# Side-chain swaps in a minibinder against 6-carboxy-5,6,7,8-tetrahydropterin synthase

The target, 6-carboxy-5,6,7,8-tetrahydropterin synthase: MYAVEVRDHIMIAHSFKGAVFGPAQALHGATFVIDAAIMADTLDANAVVVDIGRAHEVLKGVLEPLNYKNLDTIPELAGKNTTTEFLTRHVYDRLAEAARDGKLGREGRDLKAIRVTISESHLARAWYEAPLWPGA

The starting minibinder, 80 residues long: GRVIKFDELGKEAYYEAKSDYIFATVFAADDTKTGNWVVWLNKYTRSGDKMKKKLKEVKTRKQALKVIRYYFDEVDRIVQ

Predicted structure:
């Protein structure tokens, strides 16, 4: 299986509910680095999985609603612990929708899966990976 | 001139600069739990090194914007 991966980042503020989170229960800033891997069994006529420029544009568009925000105030995220793990699925869902709709510049059926990896530091990262066409 | 940018909704505010190797920003967000504004200085390098520093907590958005303006030169210096 082939993959092409593109990277971007966001600056956010958020807070977590629960004593287990200690100081992270107060509003704190974070830089998240996001890696999006787009996977296919085949290359296209140009010998690529997808155009990297288009992949960067789509990822940027998915991240823009989160960038420079207090995530606690975003209605669809309010009341949720926006952990690194939680955000991997949130970003995945929006990238997968764009991919299925052909917005990566290749027919969505020609793509197999996406993995979203988010790093807050060099010491730890989380990912969510799923097929674009489950049950196939 | 250097200008403060705002998020899509015109609420949170920031100033950013970058070079080929370093990205830096000063970012202010509204803490709805306290009613205050918090301002952070952030740095991110191509190698993945990160720094964040809480600069100040202030009572108004206008005060937070003043903090951002105060840090324009520092943000620019970081990316040089």
């Amino acid at each position: 299986m082939y993959a092409v991966e593109v990277r971007d980042h966001i600056m956010i503020a958020h807070s977590f509910k629960g004593a287990v989170f200690g100081p992270a229960q107060a509003l704190h800033g974070a830089t998240f680095v996001i890696d999006a891997a787009i996977m296919a069994d085949t290359l296209d006529a140009n010998a690529v999985v997808v155009d990297i420029g288009r992949a960067h544009e789509v990822l940027k568009g998915v991240l823009e609603p989160l960038n420079y925000k207090n995530l606690d105030t975003i209605p669809e995220l309010a009341g949720k612990n926006t952990t690194t793990e939680f955000l991997t699925r949130h970003v995945y869902d929006r990238l997968a929708e764009a991919a299925r709709d052909g917005k990566l510049g290749r027919e969505g059926r020609d793509l197999k899966a996406i993995r979203v990896t988010i790093s807050e530091s060099h010491l730890a990262r989380a990912w969510y990976e799923a097929p674009l066409w489950p049950g196939a | 001139g250097r200008v403060i940018k705002f998020d899509e909704l015109g609420k949170e505010a920031y100033y950013e600069a970058k070079s080929d190797y370093i990205f830096a920003t000063v970012f202010a967000a509204d803490d709805t739990k306290t009613g205050n504004w918090v301002v952070w200085l952030n740095k991110y390098t191509r190698s993945g090194d990160k720094m964040k520093k809480k600069l100040k907590e202030v009572k108004t958005r206008k005060q937070a914007l003043k903090v951002i303006r105060y840090y324009f030169d520092e943000v620019d210096r970081i990316v040089q």

The site on the target combines strands and loops. The strands supply His9, Met11, Ile12, Ala13, Val33 and the stretch from His28 to Thr31, while the loops add Leu27, Tyr68, Lys69 and Asn70. The binder meets this surface with four strands and nearby loops.

Each mutant is compared with the template, meaning the best design so far. All structures and outcomes here are computed, with nothing measured in the lab.

## F27Y

What happens when Phe27, on the binder's second strand, gains a hydroxyl?

Result: The mutant ranks far lower. Phe27 sits against the target's Ile12, Tyr68 and Lys69, and with tyrosine the model cannot place the binder reliably. The hydroxyl may be hard to accommodate in this largely nonpolar spot.

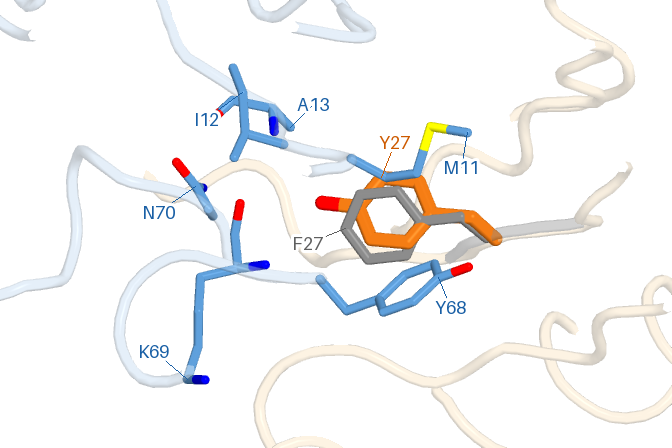
F27Y overlaid on the template's pose near target Ile12, Tyr68 and Lys69, with the old side chain gray, the new one orange and target residues blue. Only one of the repeated predictions is pictured each time, with dashes for its possible hydrogen bonds; the description keeps to bonds found in a majority of the models.

## K50T

Can threonine stand in for Lys50 on the binder's fourth strand?

Result: Predicted binding is about the same, so the template stays. Lysine hydrogen-bonds to the target backbone at Thr31, Ser119 and Glu120. Threonine keeps the Glu120 bond and rests against Thr31, apparently an even trade.

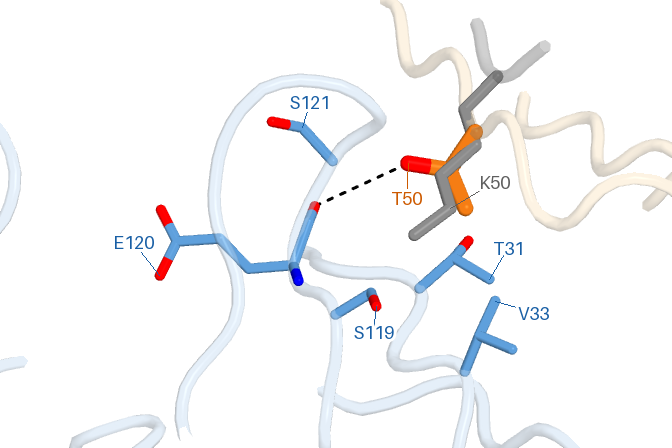
K50T beside target Thr31, Ser119 and Glu120.

## E8N

Does it matter if the binder's loop residue Glu8 becomes a neutral asparagine?

Result: The ranking hardly moves. Glutamate has no lasting contact with the target, whereas asparagine touches its Lys69 and hydrogen-bonds to its Thr73. These additions bring no clear benefit, and the swap is dropped.

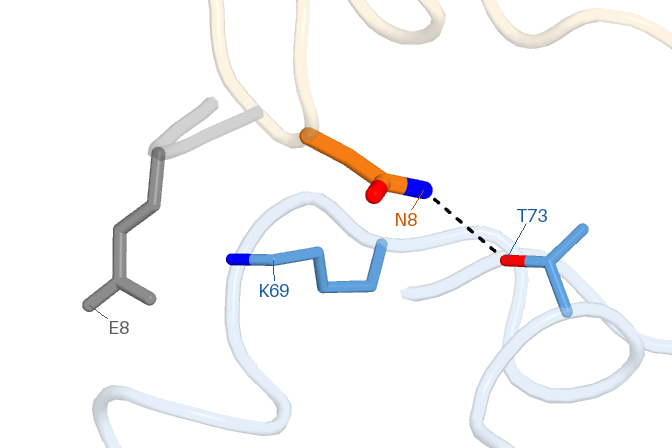
E8N near target Lys69 and Thr73, with the template overlaid on the mutant's pose.

## E8W and K33S

What about tryptophan at binder position 8, together with serine for Lys33 in another loop?

Result: By the model, this mutant is far less likely to bind, and no reliable complex emerges. Lys33 had hydrogen-bonded to the target's Ser15 and Gln25 backbone. Losing that reach, adding a bulky ring, or both could be responsible.

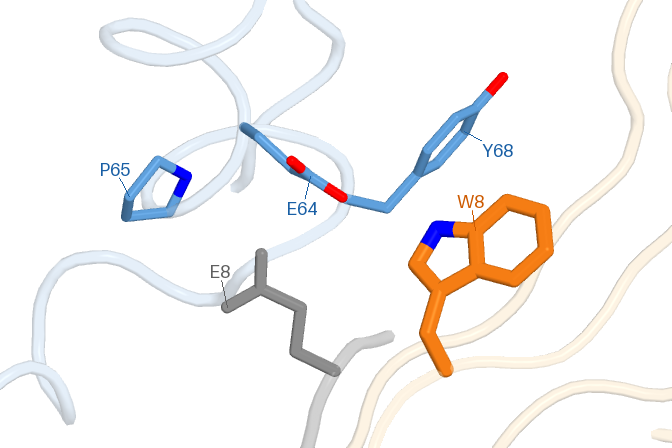
E8W overlaid on the template's pose near target Glu64, Pro65 and Tyr68.

## E12T

How does threonine fare in place of Glu12 on the binder's first strand?

Result: The modelled interaction gets stronger. Glutamate only leans on the target's Lys69. Threonine keeps that contact, nestles against target Tyr68 and hydrogen-bonds to its backbone. A short, strand-friendly side chain seems to put a hydroxyl just where this loop can use it. E12T joins the template.

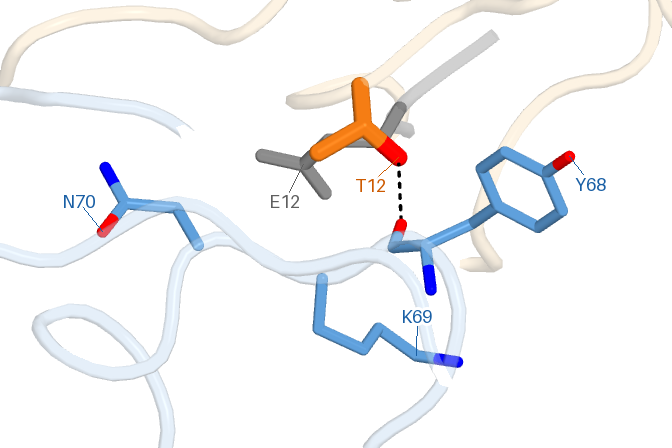
E12T beside target Tyr68, Lys69 and Asn70.

## Y14H

Can histidine replace Tyr14, farther along the same binder strand?

Result: The mutant ranks about level with the template and is not kept. Both side chains lie against the target's Tyr68, suggesting that a smaller aromatic ring can do the same job.

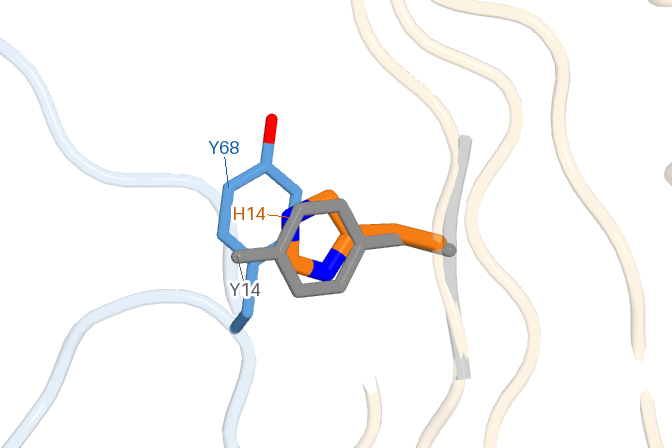
Y14H beside target Tyr68.

## F27Y with Thr12 in place

How does tyrosine at binder position 27 behave in the current template?

Result: It is predicted to impair binding. The ring still meets the target's Met11, Ile12 and Tyr68 but loses Ala13, and the residue now hydrogen-bonds to the target backbone at Ile12 and Ala30. Those bonds may not repay the cost of taking a hydroxyl out of water.

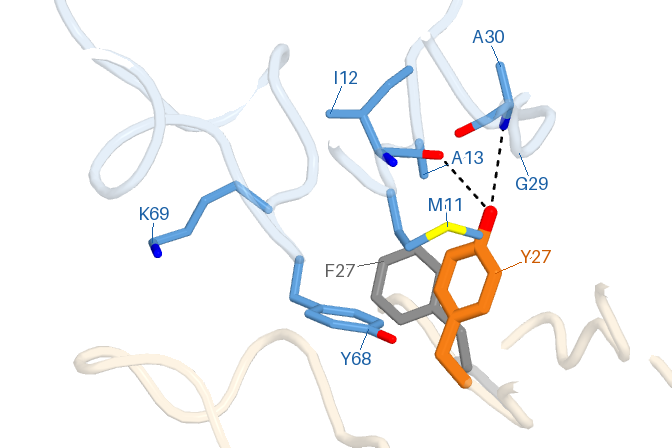
F27Y among target Met11, Ile12, Ala13, Ala30 and Tyr68.

## E16R

What does reversing the charge of Glu16, on the binder's first strand, do?

Result: The swap is predicted to destabilize the complex severely. Glutamate touches the target's Tyr68 and hydrogen-bonds to it, while the arginine mutant has no dependable docking arrangement. Arginine is longer and cannot accept a hydrogen bond as a carboxylate does, which may explain the loss.

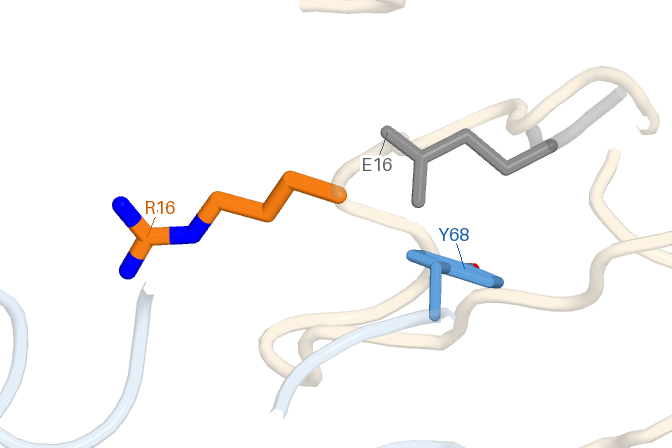
E16R overlaid on the template's pose beside target Tyr68.

## Y14L

How does leucine compare with the binder's Tyr14?

Result: The modelled interaction gets much weaker. Leucine still reaches the target's Tyr68, but binder Thr25 stops packing against that residue. Since histidine is tolerated here, a flat ring probably matters more than hydrophobicity alone.

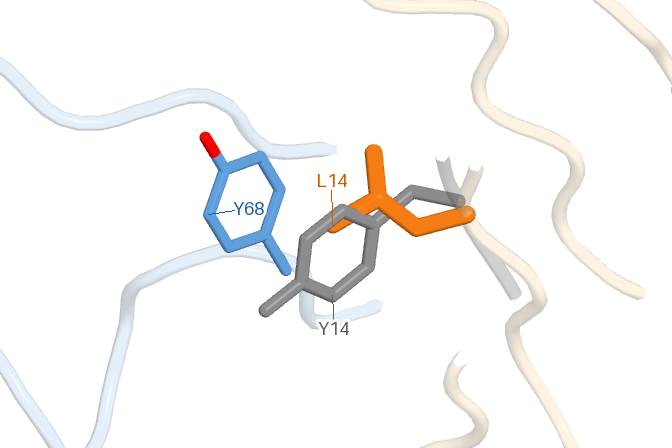
Y14L beside target Tyr68.

## F23Y and T32S

What if the binder takes tyrosine at second-strand Phe23 and serine at loop residue Thr32?

Result: There is little change in predicted binding, and neither swap is kept. Tyrosine preserves the ring's contact with the target's His9 and adds a hydrogen bond to its Tyr68. Serine gives up threonine's faint contacts with target Asn70 and Thr73. The effects could be small or could cancel.

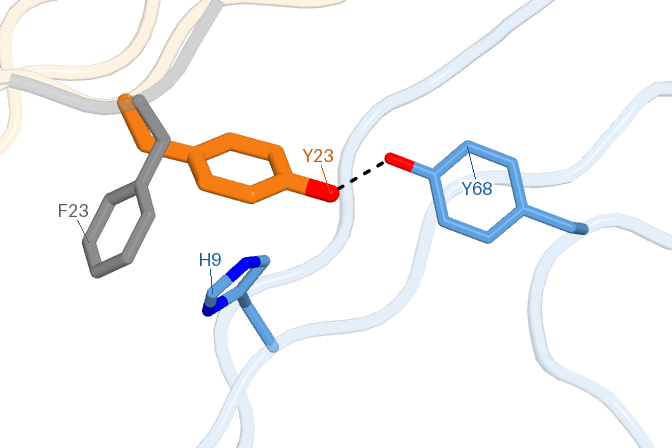
F23Y with target His9 and Tyr68.

## K11F

What comes of putting phenylalanine at the binder's loop residue Lys11?

Result: The mutant ranks far below the template. Lysine lies against the target's Thr73, but with phenylalanine the binder's placement becomes uncertain. A rigid, oily ring may be a poor match for this polar neighbor.

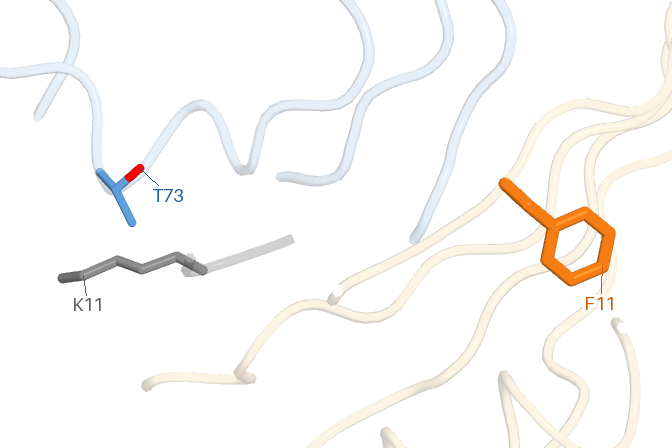
K11F overlaid on the template's pose near target Thr73.

## K11S

And if that same lysine becomes serine?

Result: The modelled interaction holds steady, and the template keeps Lys11. Serine only grazes the target's Thr73, so lysine's fuller contact looks dispensable. Phenylalanine's penalty therefore probably comes from the ring it adds.

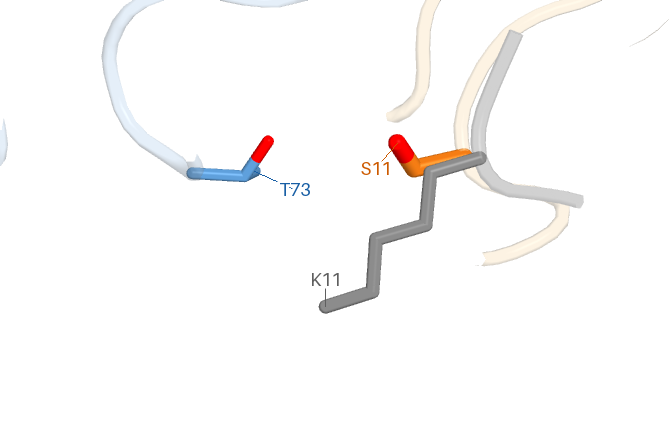
K11S near target Thr73.

## Y14V and Y44Q

What happens when the binder's Tyr14 becomes valine and its third-strand Tyr44 becomes glutamine?

Result: The pair is predicted to impair binding sharply. Valine stays in touch with the target's Tyr68. Tyr44 had covered target His9, Thr31 and Val33, whereas glutamine merely brushes the last two. The loss of either ring could contribute.

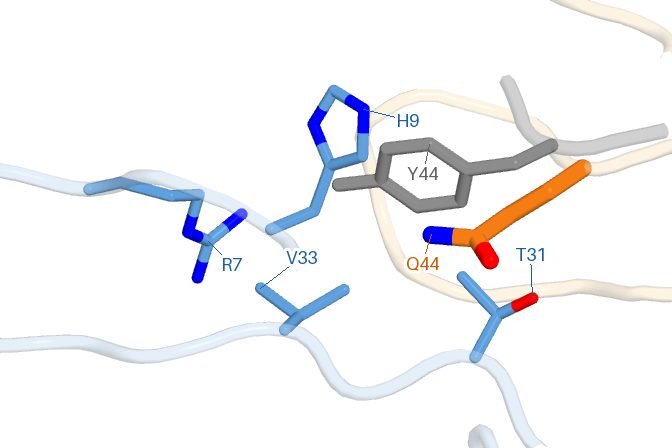
Y44Q near target His9, Thr31 and Val33.

## R46D

Does the charge on the binder's loop residue Arg46 make a difference?

Result: Aspartate leaves the ranking essentially unchanged and is not adopted. An acid might be expected to suit the target's Arg7, but both old and new side chains only skim it, perhaps too loosely for charge to count.

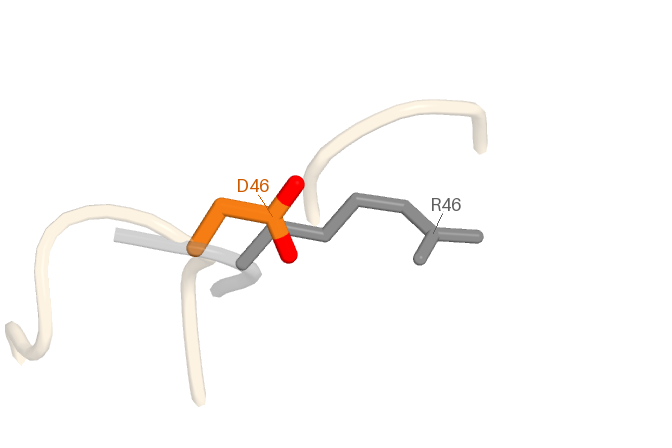
Close-up of the binder's R46D swap.

## K50T and K52V

What if both Lys50 and Lys52 on the binder's fourth strand are shortened, to threonine and valine?

Result: Together they are predicted to stabilize the complex, and both enter the template. The lysines' hydrogen bonds to the target backbone give way to close packing, with Thr50 against target Thr31 and Val52 against target Gly29 and Ala30. Binder Asn42 also gains a hydrogen bond to target Thr31.

Beta-branched residues favor strands and may fit this surface more snugly. K50T alone was neutral, which hints at a role for valine, but that was in an earlier template, so the credit stays with the pair.

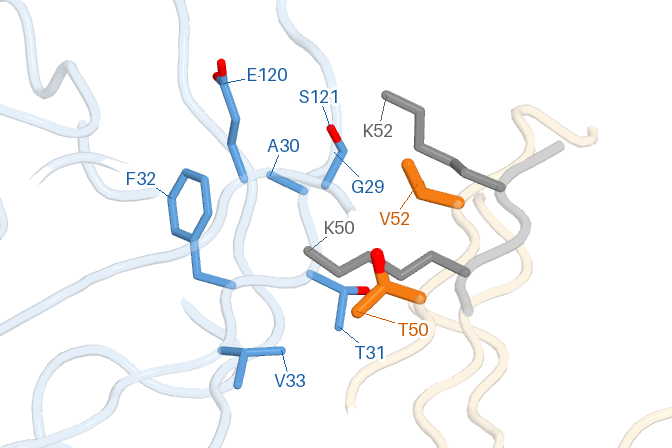
K50T and K52V alongside target Gly29, Ala30, Thr31 and Glu120.

## E16F

Can an aromatic ring take over from the binder's Glu16?

Result: The model finds this mutant much less likely to bind. Glutamate's hydrogen bond to the target's Tyr68 disappears, and phenylalanine finds no consistent partner. Binder Asp7, Lys11 and Thr12 lose interactions too. As with arginine, the missing hydrogen-bond acceptor is a plausible cause.

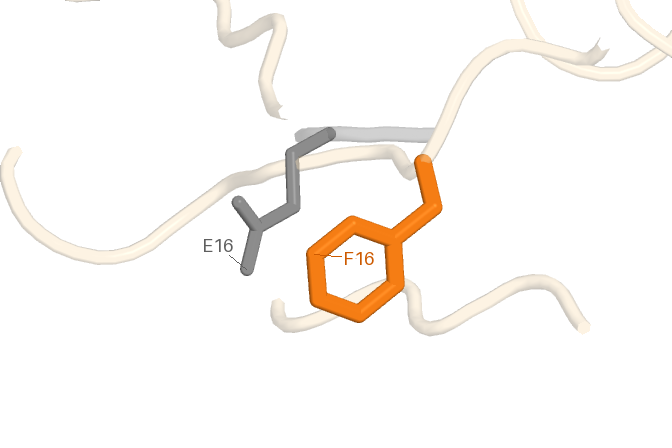
E16F, with the template overlaid on the mutant's pose.

## F23T

What does trimming the binder's Phe23 to threonine do?

Result: The swap is predicted to improve binding and is carried forward. Phenylalanine presses on the target's His9, while threonine makes only glancing contact with His9, Met11 and Tyr68. Elsewhere, binder Met51 gains a backbone hydrogen bond to target Thr31, and binder Lys11 lets go of target Thr73. The local contacts do not explain the gain, though a smaller residue might let the strands settle together.

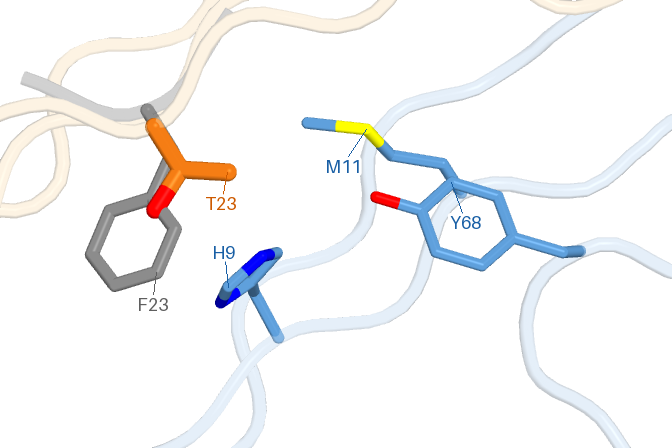
F23T near target His9, Met11 and Tyr68.

## D31Y

How does tyrosine do in place of Asp31 on the binder's second strand?

Result: The modelled interaction becomes far weaker. Aspartate tucks against the target's Leu27, whereas tyrosine holds no stable contact and the binder shifts. Hydrogen bonds from binder Lys33 and Met51 are lost as well, suggesting that the large ring does not fit the original arrangement.

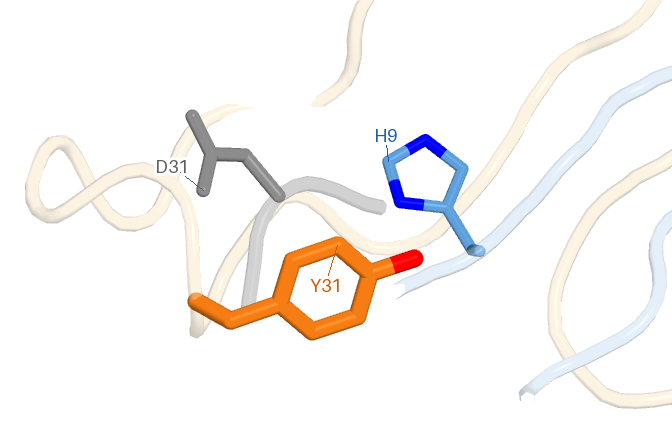
D31Y with target His9, the template overlaid on the mutant's pose.

## F27I and Y44R

What happens with isoleucine at the binder's Phe27 and arginine at its Tyr44?

Result: The double mutant ranks much lower. Phe27 spans the target's Ile12, Ala13, Tyr68 and Lys69, of which isoleucine retains only Tyr68. Arginine keeps target His9 but loses Val33, and binder Thr25 and Met51 lose hydrogen bonds. Both swaps thin the packing, so neither can be singled out.

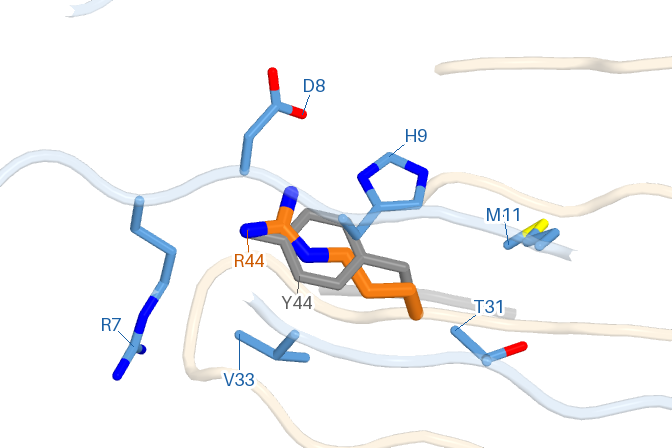
Y44R near target His9, Thr31 and Val33.

## The final design

The best design carries E12T, F23T, K50T and K52V. It ranks far higher than the start, and its interface is predicted with confidence.

Its sequence: GRVIKFDELGKTAYYEAKSDYITATVFAADDTKTGNWVVWLNKYTRSGDTMVKKLKEVKTRKQALKVIRYYFDEVDRIVQ

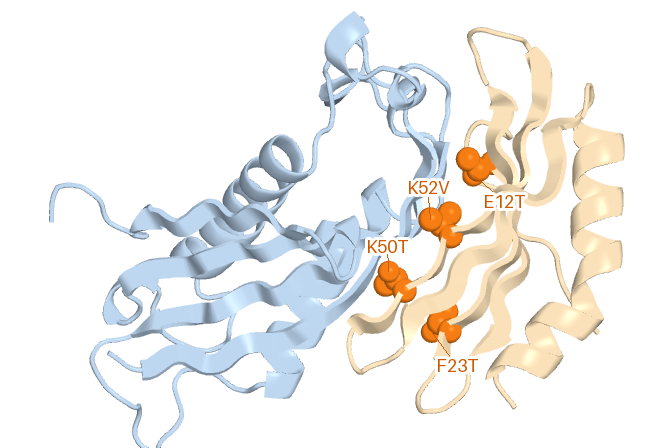
The final complex, with the target pale blue, the binder pale orange and the side chains that differ from the start as orange spheres.

## What this target wants from a binder

The predictions favor a binder that surrounds the target's Tyr68. On the binder, that means threonine at 12 to reach the loop backbone, an aromatic ring at 14, and Glu16 and Thr25 as hydrogen-bond partners. Binder Phe27 links this cluster to the target's Ile12 and Ala13, and is preferred to tyrosine.

Along the target's strands, the predictions favor compact, beta-branched binder residues: threonine at 23 and the Thr50 and Val52 pair, with Met51 bonding through its backbone to target Thr31. Binder Trp40 and Tyr44 supply broad aromatic packing, although Trp40 is never varied and Tyr44 changes only in double mutants.

The swaps to avoid, by the model, are arginine or phenylalanine at binder position 16, leucine at 14, and large rings at 11 or 31. An added hydrogen bond is not enough to justify a swap, since several mutants gain one without ranking any higher.